Substitutions in a nanobody designed against an archaeal STAS/SEC14 domain-containing protein

Target, the STAS/SEC14 domain-containing protein: MKWVMHSNKKILYQDYTNLNGDKIAELIPIFTYLKLQYKEIDRLQLLNFTNSYGTKPALNALSEAARVTKHLYTKTAVLGMTGVKKILLNMLNRITSIGAKAFATEEKAKNWLIS

Starting nanobody, numbered sequentially along the chain: QVQLVESGGGLVQPGGSLRLSCAASGFTLKDYVNSWVRQAPGEGFEWVSSIVKNGPINDGDSAKGRFTTSRDDAKNTLYLQMSNLQPEDTGVYYCATRPSRYPFAGKISWGQGTQVTVSS

Folding the sequences together gives this model.
Amino acid sequence: MKWVMHSNKKILYQDYTNLNGDKIAELIPIFTYLKLQYKEIDRLQLLNFTNSYGTKPALNALSEAARVTKHLYTKTAVLGMTGVKKILLNMLNRITSIGAKAFATEEKAKNWLIS
Amino acid sequence: QVQLVESGGGLVQPGGSLRLSCAASGFTLKDYVNSWVRQAPGEGFEWVSSIVKNGPINDGDSAKGRFTTSRDDAKNTLYLQMSNLQPEDTGVYYCATRPSRYPFAGKISWGQGTQVTVSS
């Protein structure tokens, strides 16, 4: 997890690529702790789930993280939302009201985040 | 008393290698999620890597496959093997340990950090 620049705007990039959901669930606590230490307001975030898959522990952990951090972000973009993951994204958005939007490419996601 | 002590930092040339150590006392590392986190001067913390019950988690874009995290359970010590170091890897490296189920409620144990400086 790191800050990246796109057209002079900061985006918090979170790389979950190539991970199963149980490993994702174990990362989320440290990522959430670090997010709460950052001083930036009105943040933009990009989460990459390419070649990963969801599990119940991952969905539960992502829902808890979204509930406690959503006030820090104005836009959330996600990558790698295929098949059942797209359904899980829609459920997460309804439960948390985070309003995460899926994109096919990193460039399109970053362009939307700064728009 | 829970304690984490990082060591193995130093000054290296670009392309160099270092092995960082984190010796734990007062608890057993393998019962927790153990992480390496770094901070460059004037910047926020950046997650580097973690090790979990079923093996290490790969680093994200930060290390780009150049770092390997391991744990020696007999020595109760966490390691970070860093290779092909670049100036952007400069910072203070911390080990951090927490229960996996409580993002906000659990106590995080932090070391004091070890300085890594990559410059020619």
């Amino acid at each position: 997890m790191k800050w990246v620049m796109h057209s002079n705007k900061k985006i918090l990039y979170q790389d979950y690529t190539n991970l199963n959901g149980d490993k994702i669930a174990e990362l989320i606590p440290i990522f959430t702790y670090l997010k709460l230490q950052y001083k930036e307001i009105d943040r933009l975030q990009l989460l990459n789930f390419t070649n990963s898959y969801g599990t119940k522990p991952a969905l539960n952990a992502l829902s808890e993280a979204a509930r406690v951090t959503k006030h820090l972000y104005t836009k959330t973009a996600v990558l790698g939302m295929t098949g059942v993951k797209k359904i899980l994204l829609n459920m997460l958005n309804r439960i948390t009201s985070i309003g995460a939007k899926a994109f096919a490419t990193e460039e399109k996601a970053k362009n939307w985040l700064i728009s | 008393q829970v304690q984490l002590v990082e060591s193995g930092g130093g000054l290296v040339q670009p392309g160099g290698s270092l092995r960082l150590s984190c010796a734990a006392s007062g608890f057993t590392l393998k019962d927790y999620v153990n992480s390496w986190v770094r901070q460059a001067p004037g910047e926020g913390f950046e997650w580097v890597s973690s090790i979990v019950k079923n093996g290490p988690i790969n680093d994200g874009d930060s290390a780009k496959g150049r770092f390997t995290t391991s744990r020696d359970d007999a020595k109760n010590t966490l390691y970070l093997q860093m290779s092909n170091l670049q100036p952007e890897d400069t910072g203070v490296y911390y080990c951090a340990t927490r229960p996996s189920r409580y993002p906000f409620a659990g106590k995080i144990s932090w070391g004091q950090g070890t300085q890594v400086t990559v410059s020619s």

All structures and binding outcomes described here were predicted by computer rather than measured.

1. The first step combined V33P in CDR1 with S50P in CDR2. The binder's V33 had only grazed target E26, and S50 had grazed target L27 and I30. The prediction was a large regression from the starting design, which remained the reference (the best design so far). The variant could not be placed reliably on the target. Proline removes a backbone hydrogen-bond donor and restricts the chain, so either substitution may have distorted the binding face.

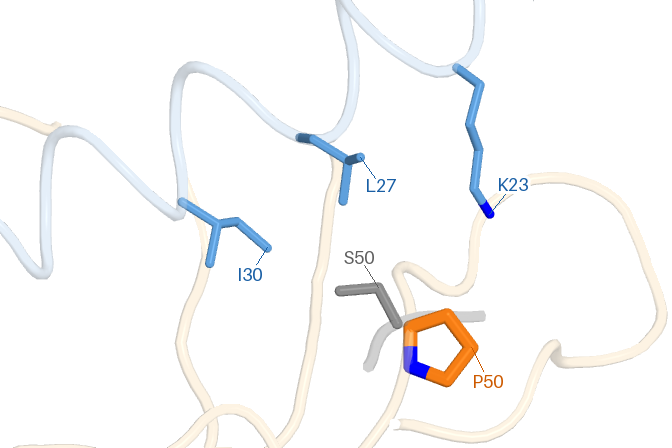
S50P near target K23, L27 and I30, with the old side chain in gray, the new in orange and target residues in blue. Each close-up shows one of several predicted models, with close polar atoms joined by dashes; the discussion ignores those that don't recur across predictions.

2. A105P altered a CDR3 alanine that had made no lasting contact with the target. The change was predicted to help binding greatly, and the variant became the reference. P105 lay against target P29, T32, Y33 and L36. Its ring probably supplied nonpolar surface to this helical patch, and may also have stiffened the loop in a useful shape.

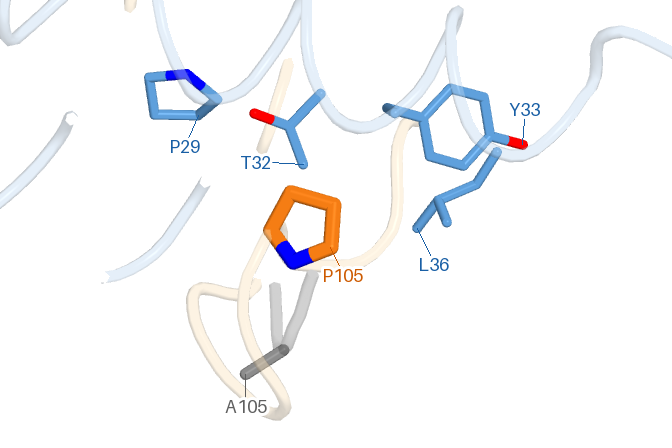
A105P beside target P29, T32, Y33 and L36, with the old binder superposed on the new pose.

3. V52R replaced a CDR2 valine that had rested against target E26. It appeared strongly detrimental to predicted binding and was dropped. No dependable pose emerged. Although arginine could in principle pair with the glutamate, its length probably exceeded the space that valine had filled.

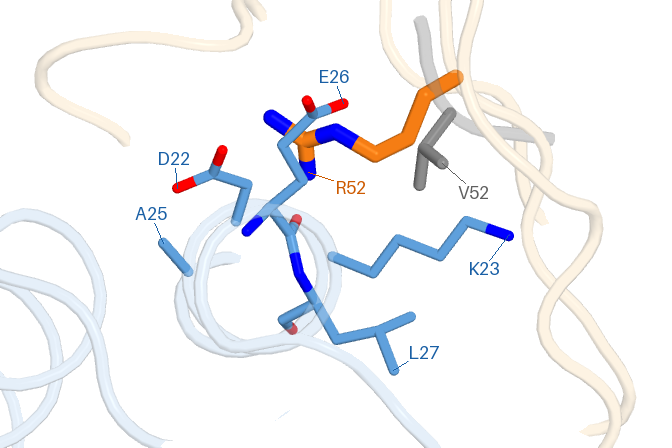
V52R overlaid on the earlier pose, near target K23, E26 and L27.

4. V52I was paired with F104T in CDR3. V52 had touched target E26, while F104 had spread across target P29, T32, E64, A65 and V68. With both introduced, the computed verdict was severe impairment, and the reference stood. I52 kept the contact with E26, but T104 held none. The loss of a large hydrophobic group spanning two helical segments was the likelier cause, although neither substitution was tested alone.

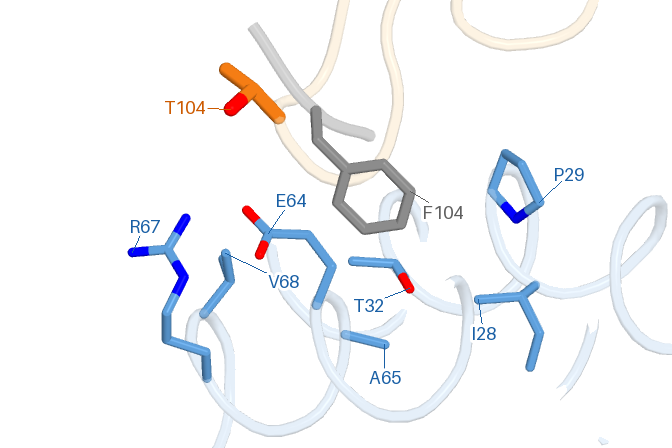
F104T with target P29, T32, E64, A65 and V68 among the surrounding residues.

5. S50Y was combined with P105L. S50 had lain at the edge of target L27 and I30, and P105 against target P29, T32, Y33 and L36. The predicted affinity came out far behind that of the reference, and both were discarded. The position of the binder became uncertain. Tyrosine may have crowded the serine's site, or leucine may have given up the backbone restraint of proline.

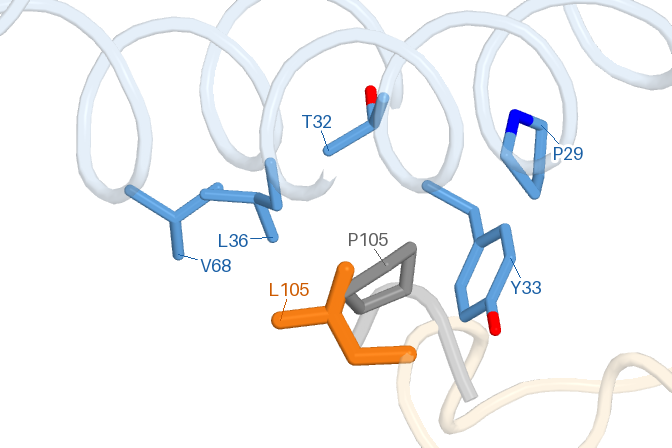
P105L near target P29, T32, Y33, L36 and V68.

6. R98K and F104H were made together in CDR3. R98 had leaned on target P29, and F104 had covered the patch from target P29 and T32 to V68. The result was a large predicted regression, leaving the reference unchanged. K98 still reached P29, but H104 had no persistent partner, and the binder's P105 lost target P29 and Y33. The smaller, more polar histidine ring probably anchored the loop poorly, though lysine may have contributed.

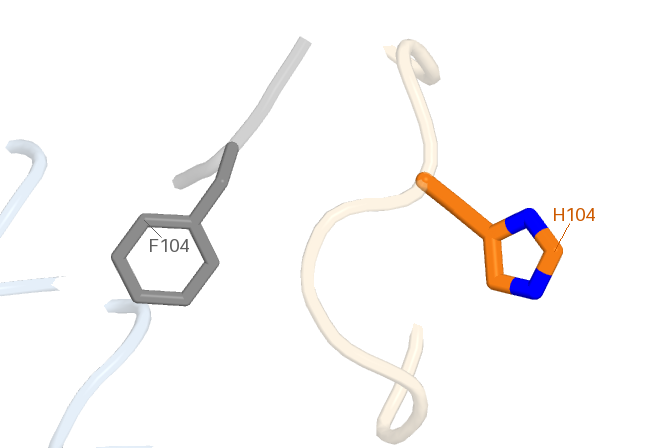
F104H with the old binder superposed on the new pose and no target residue near enough to be drawn.

7. V52Y returned to the valine lying against target E26. The change was predicted to hurt binding badly and was not kept. The complex had no trustworthy arrangement. Arginine and tyrosine had now each disrupted the pose, whereas isoleucine had preserved the local contact, which suggested a site limited to compact side chains.

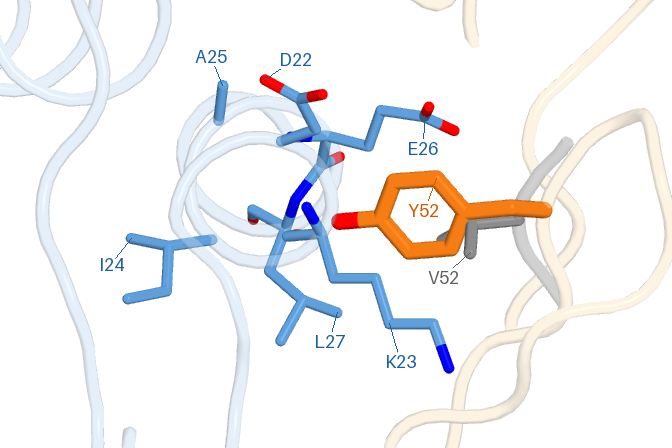
V52Y overlaid on the earlier pose, near target K23, E26 and L27.

8. G55L in CDR2 was combined with R98Y. G55 had had no regular partner, and R98 had touched target P29. The pair appeared beneficial to predicted binding and was carried forward as the reference. L55 met target K23, while Y98 lay against target P29 and I30 and hydrogen-bonded to the backbone of target E26. The binder's V37 and W110 also gained target I30, and its D59 bonded to the backbone of target M1. In exchange, binder K53 lost a backbone hydrogen bond with E26, and P105 lost P29 and T32. Tyrosine plausibly suited a nonpolar surface with a backbone group at its edge, but this step could not apportion the credit.

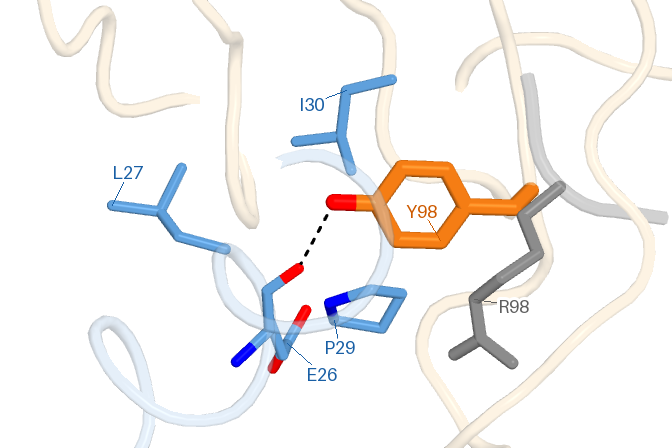
R98Y beside target E26, L27, P29 and I30.

9. Y98L replaced the tyrosine that had bonded to the target's E26 backbone and covered P29 and I30. Once leucine was introduced, the computed verdict was severe impairment, so tyrosine stayed. L98 retained P29 and I30 but could not form the hydrogen bond. The binder's V37, W47 and I108 all lost target I30, although W110 gained a hydrogen bond to target Y33 and contact with L34. Hydrophobicity alone was evidently insufficient, and the tyrosine's ring and hydroxyl probably helped to seat the wider interface.

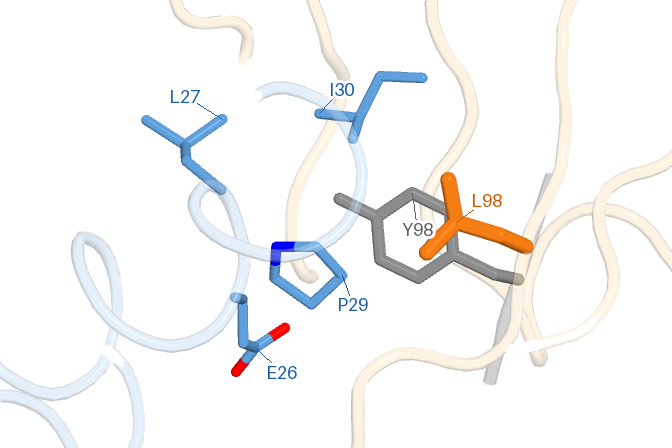
Y98L beside target E26, L27, P29 and I30.

10. S35R changed a CDR1 serine that had only brushed target I30. The modelled affinity came out far behind that of the reference, which was retained. The variant found no convincing placement. A long, charged side chain probably had neither room nor a compensating partner beside this hydrophobic residue.

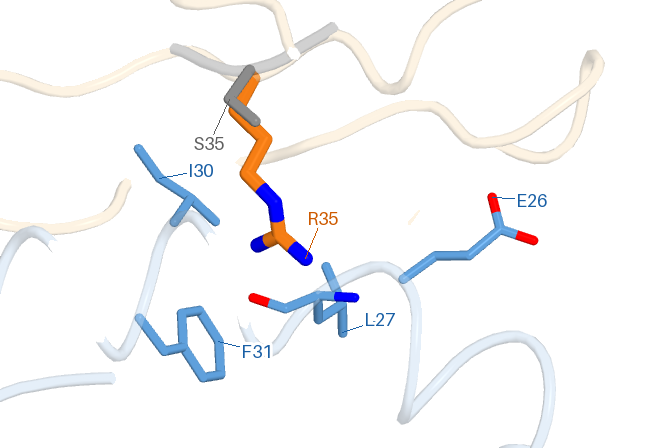
S35R overlaid on the earlier pose, near target E26, L27, I30 and F31.

11. Y98W was paired with F104K. Y98 had engaged target E26, P29 and I30, and F104 had lain across target I28, P29, T32, E64 and V68. The pair was a large predicted regression and was set aside. No reliable complex was obtained. Tryptophan is bulkier than tyrosine and lacks its hydroxyl, while lysine brought charge to a largely nonpolar patch, despite the nearby E64. Either could have accounted for the result.

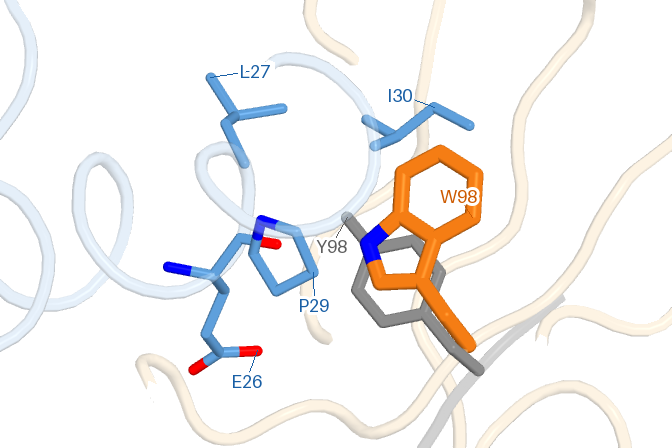
Y98W overlaid on the earlier pose, near target E26, L27, P29 and I30.

12. S35L and S50N replaced two serines that had made only marginal contact, both with target I30 and S50 also with L27. The double change was predicted to hurt binding greatly, and both serines stayed. Again the pose was unresolved. Every replacement at these positions had been larger than serine, so their light contacts may have marked tight spaces rather than cavities to fill. Position 50, however, was never changed alone.

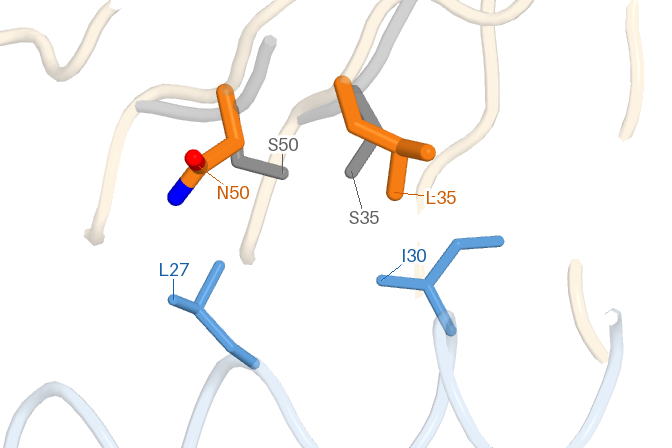
S50N and S35L overlaid on the earlier pose, near target L27 and I30.

13. L55D replaced the CDR2 leucine resting on target K23. It appeared inconsequential for predicted binding, and leucine was kept. D55 preserved the contact and added a salt bridge with K23. The cost of stripping water from the two charges may have offset their attraction. This tolerance also suggested that the gain in step 8 owed more to Y98 than to leucine's hydrophobicity.

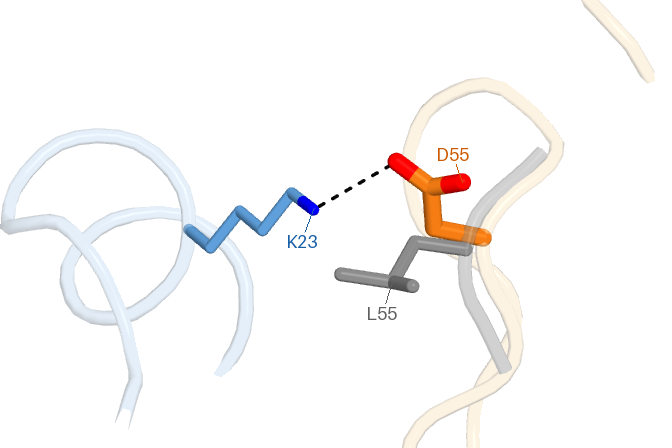
L55D beside target K23.

14. S100K altered a CDR3 serine in slight contact with target E26. With lysine introduced, the computed verdict was essentially no change, and the reference stood. K100 lay against E26 without forming a salt bridge. The binder's K53 gained contact with target K23 and E26, including a backbone hydrogen bond to the latter, while L55 lost K23. Contacts seemed to have been redistributed without net benefit.

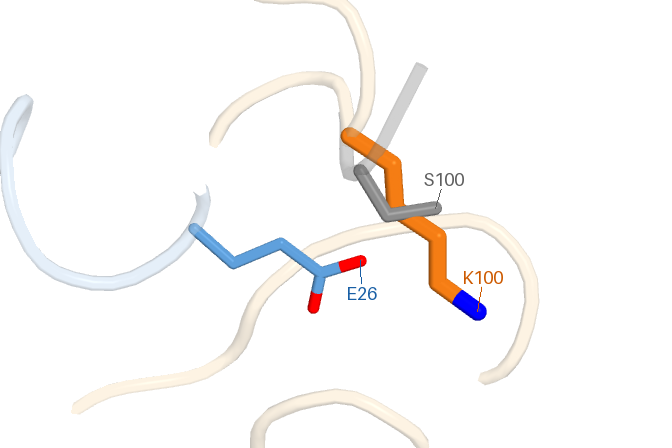
S100K beside target E26.

15. Y102L and F104I were made together in CDR3. Y102 had had no consistent target contact, and F104 had covered target I28, P29, T32, E64 and V68. The predicted affinity came out ahead, and the variant became the reference. L102 reached target P29, while I104 kept I28, P29, T32 and E64 and exchanged V68 for A61 and A65. Position 104 therefore did not require an aromatic ring. The branched aliphatic side chains may have fitted the helical surfaces more closely, but their separate contributions were unknown.

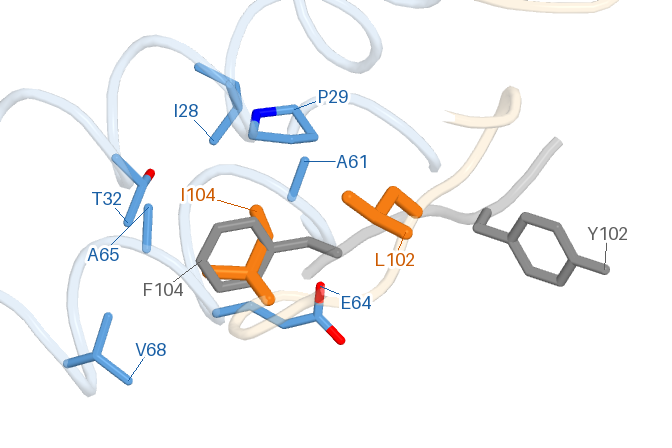
F104I and Y102L near target I28, P29, T32, A61, E64, A65 and V68.

16. I104A was combined with I108L, also in CDR3. I104 had bridged target I28, P29 and T32 to A61, E64 and A65, and I108 had touched target I30 and Y33. The prediction was a large regression, so both isoleucines were retained. The binder could not be positioned with any certainty. Alanine was probably too small to span the patch, although the altered branching at position 108 may also have mattered.

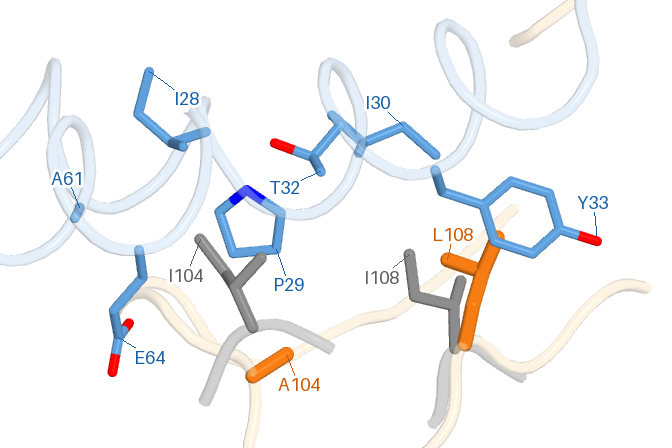
I104A and I108L overlaid on the earlier pose, near target I28, P29, I30, T32, Y33, A61 and E64.

17. D59Q in CDR2 was paired with I108R. D59 had touched target M1 and hydrogen-bonded to its backbone, while lying near the like charge of target D15. I108 had rested on target I30 and Y33. The change was predicted to hurt binding severely and was rejected. Q59 had no stable contact, R108 merely skimmed target Y33 and Q37, and the binder shifted. Its V33, V37 and F45 lost target E26, I30 and L34, respectively, while F45 gained target Y38 and W47 gained target L27 and a backbone bond to M1. Any relief of charge repulsion was apparently outweighed by losing the M1 contact of D59, the hydrophobic contact of I108, or both.

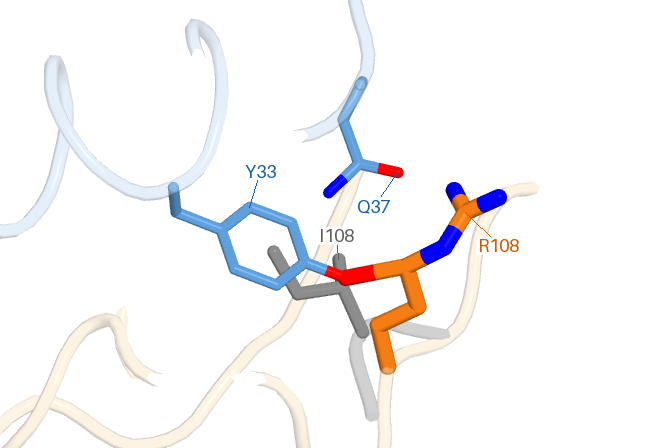
I108R near target Y33 and Q37, with the old binder superposed on the new pose.

The best design overall was the reference from step 15, carrying G55L, R98Y, Y102L, F104I and A105P. It was predicted to bind far better than the start, with a confidently modelled interface.

Final sequence: QVQLVESGGGLVQPGGSLRLSCAASGFTLKDYVNSWVRQAPGEGFEWVSSIVKNLPINDGDSAKGRFTTSRDDAKNTLYLQMSNLQPEDTGVYYCATYPSRLPIPGKISWGQGTQVTVSS

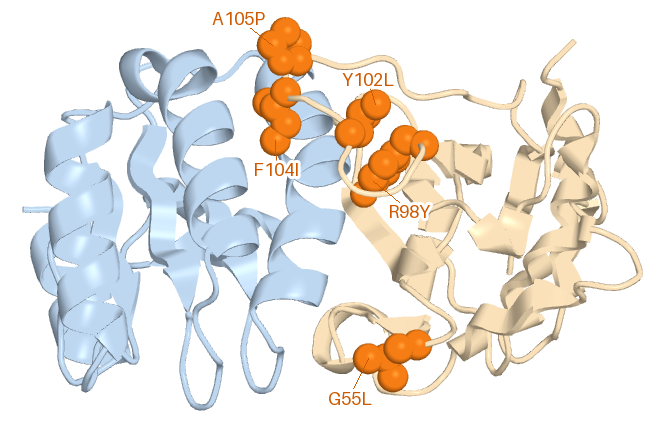
The final complex, with the target in pale blue, the binder in pale orange and side chains differing from the start as orange spheres.

The predictions favored broad hydrophobic coverage of the target's helical surface from E26 to L34. The binder's framework residues V37, F45, W47 and W110, together with I108, covered target I30, F31, Y33 and L34. In CDR3, the preferred residues were tyrosine at 98, combining nonpolar contact with a bond to the target backbone, and a sizeable hydrophobe at 104, best as isoleucine alongside L102. Proline at 105 gave a large predicted gain on its own, yet was not among the final contacts, so it may have acted through loop shape.

Polar contacts completed the modelled interface: binder S100 and R101 engaged target E26, binder D59 bonded to target M1, and binder D61 paired with target K2. Added charges at 55 and 100 were tolerated without predicted gain. The predictions favored keeping serine at 35 and 50 and a compact residue at 52. They disfavored small or polar residues at 104, and probably charge at 108 and proline at 33 or 50, though these last inferences rested on paired substitutions.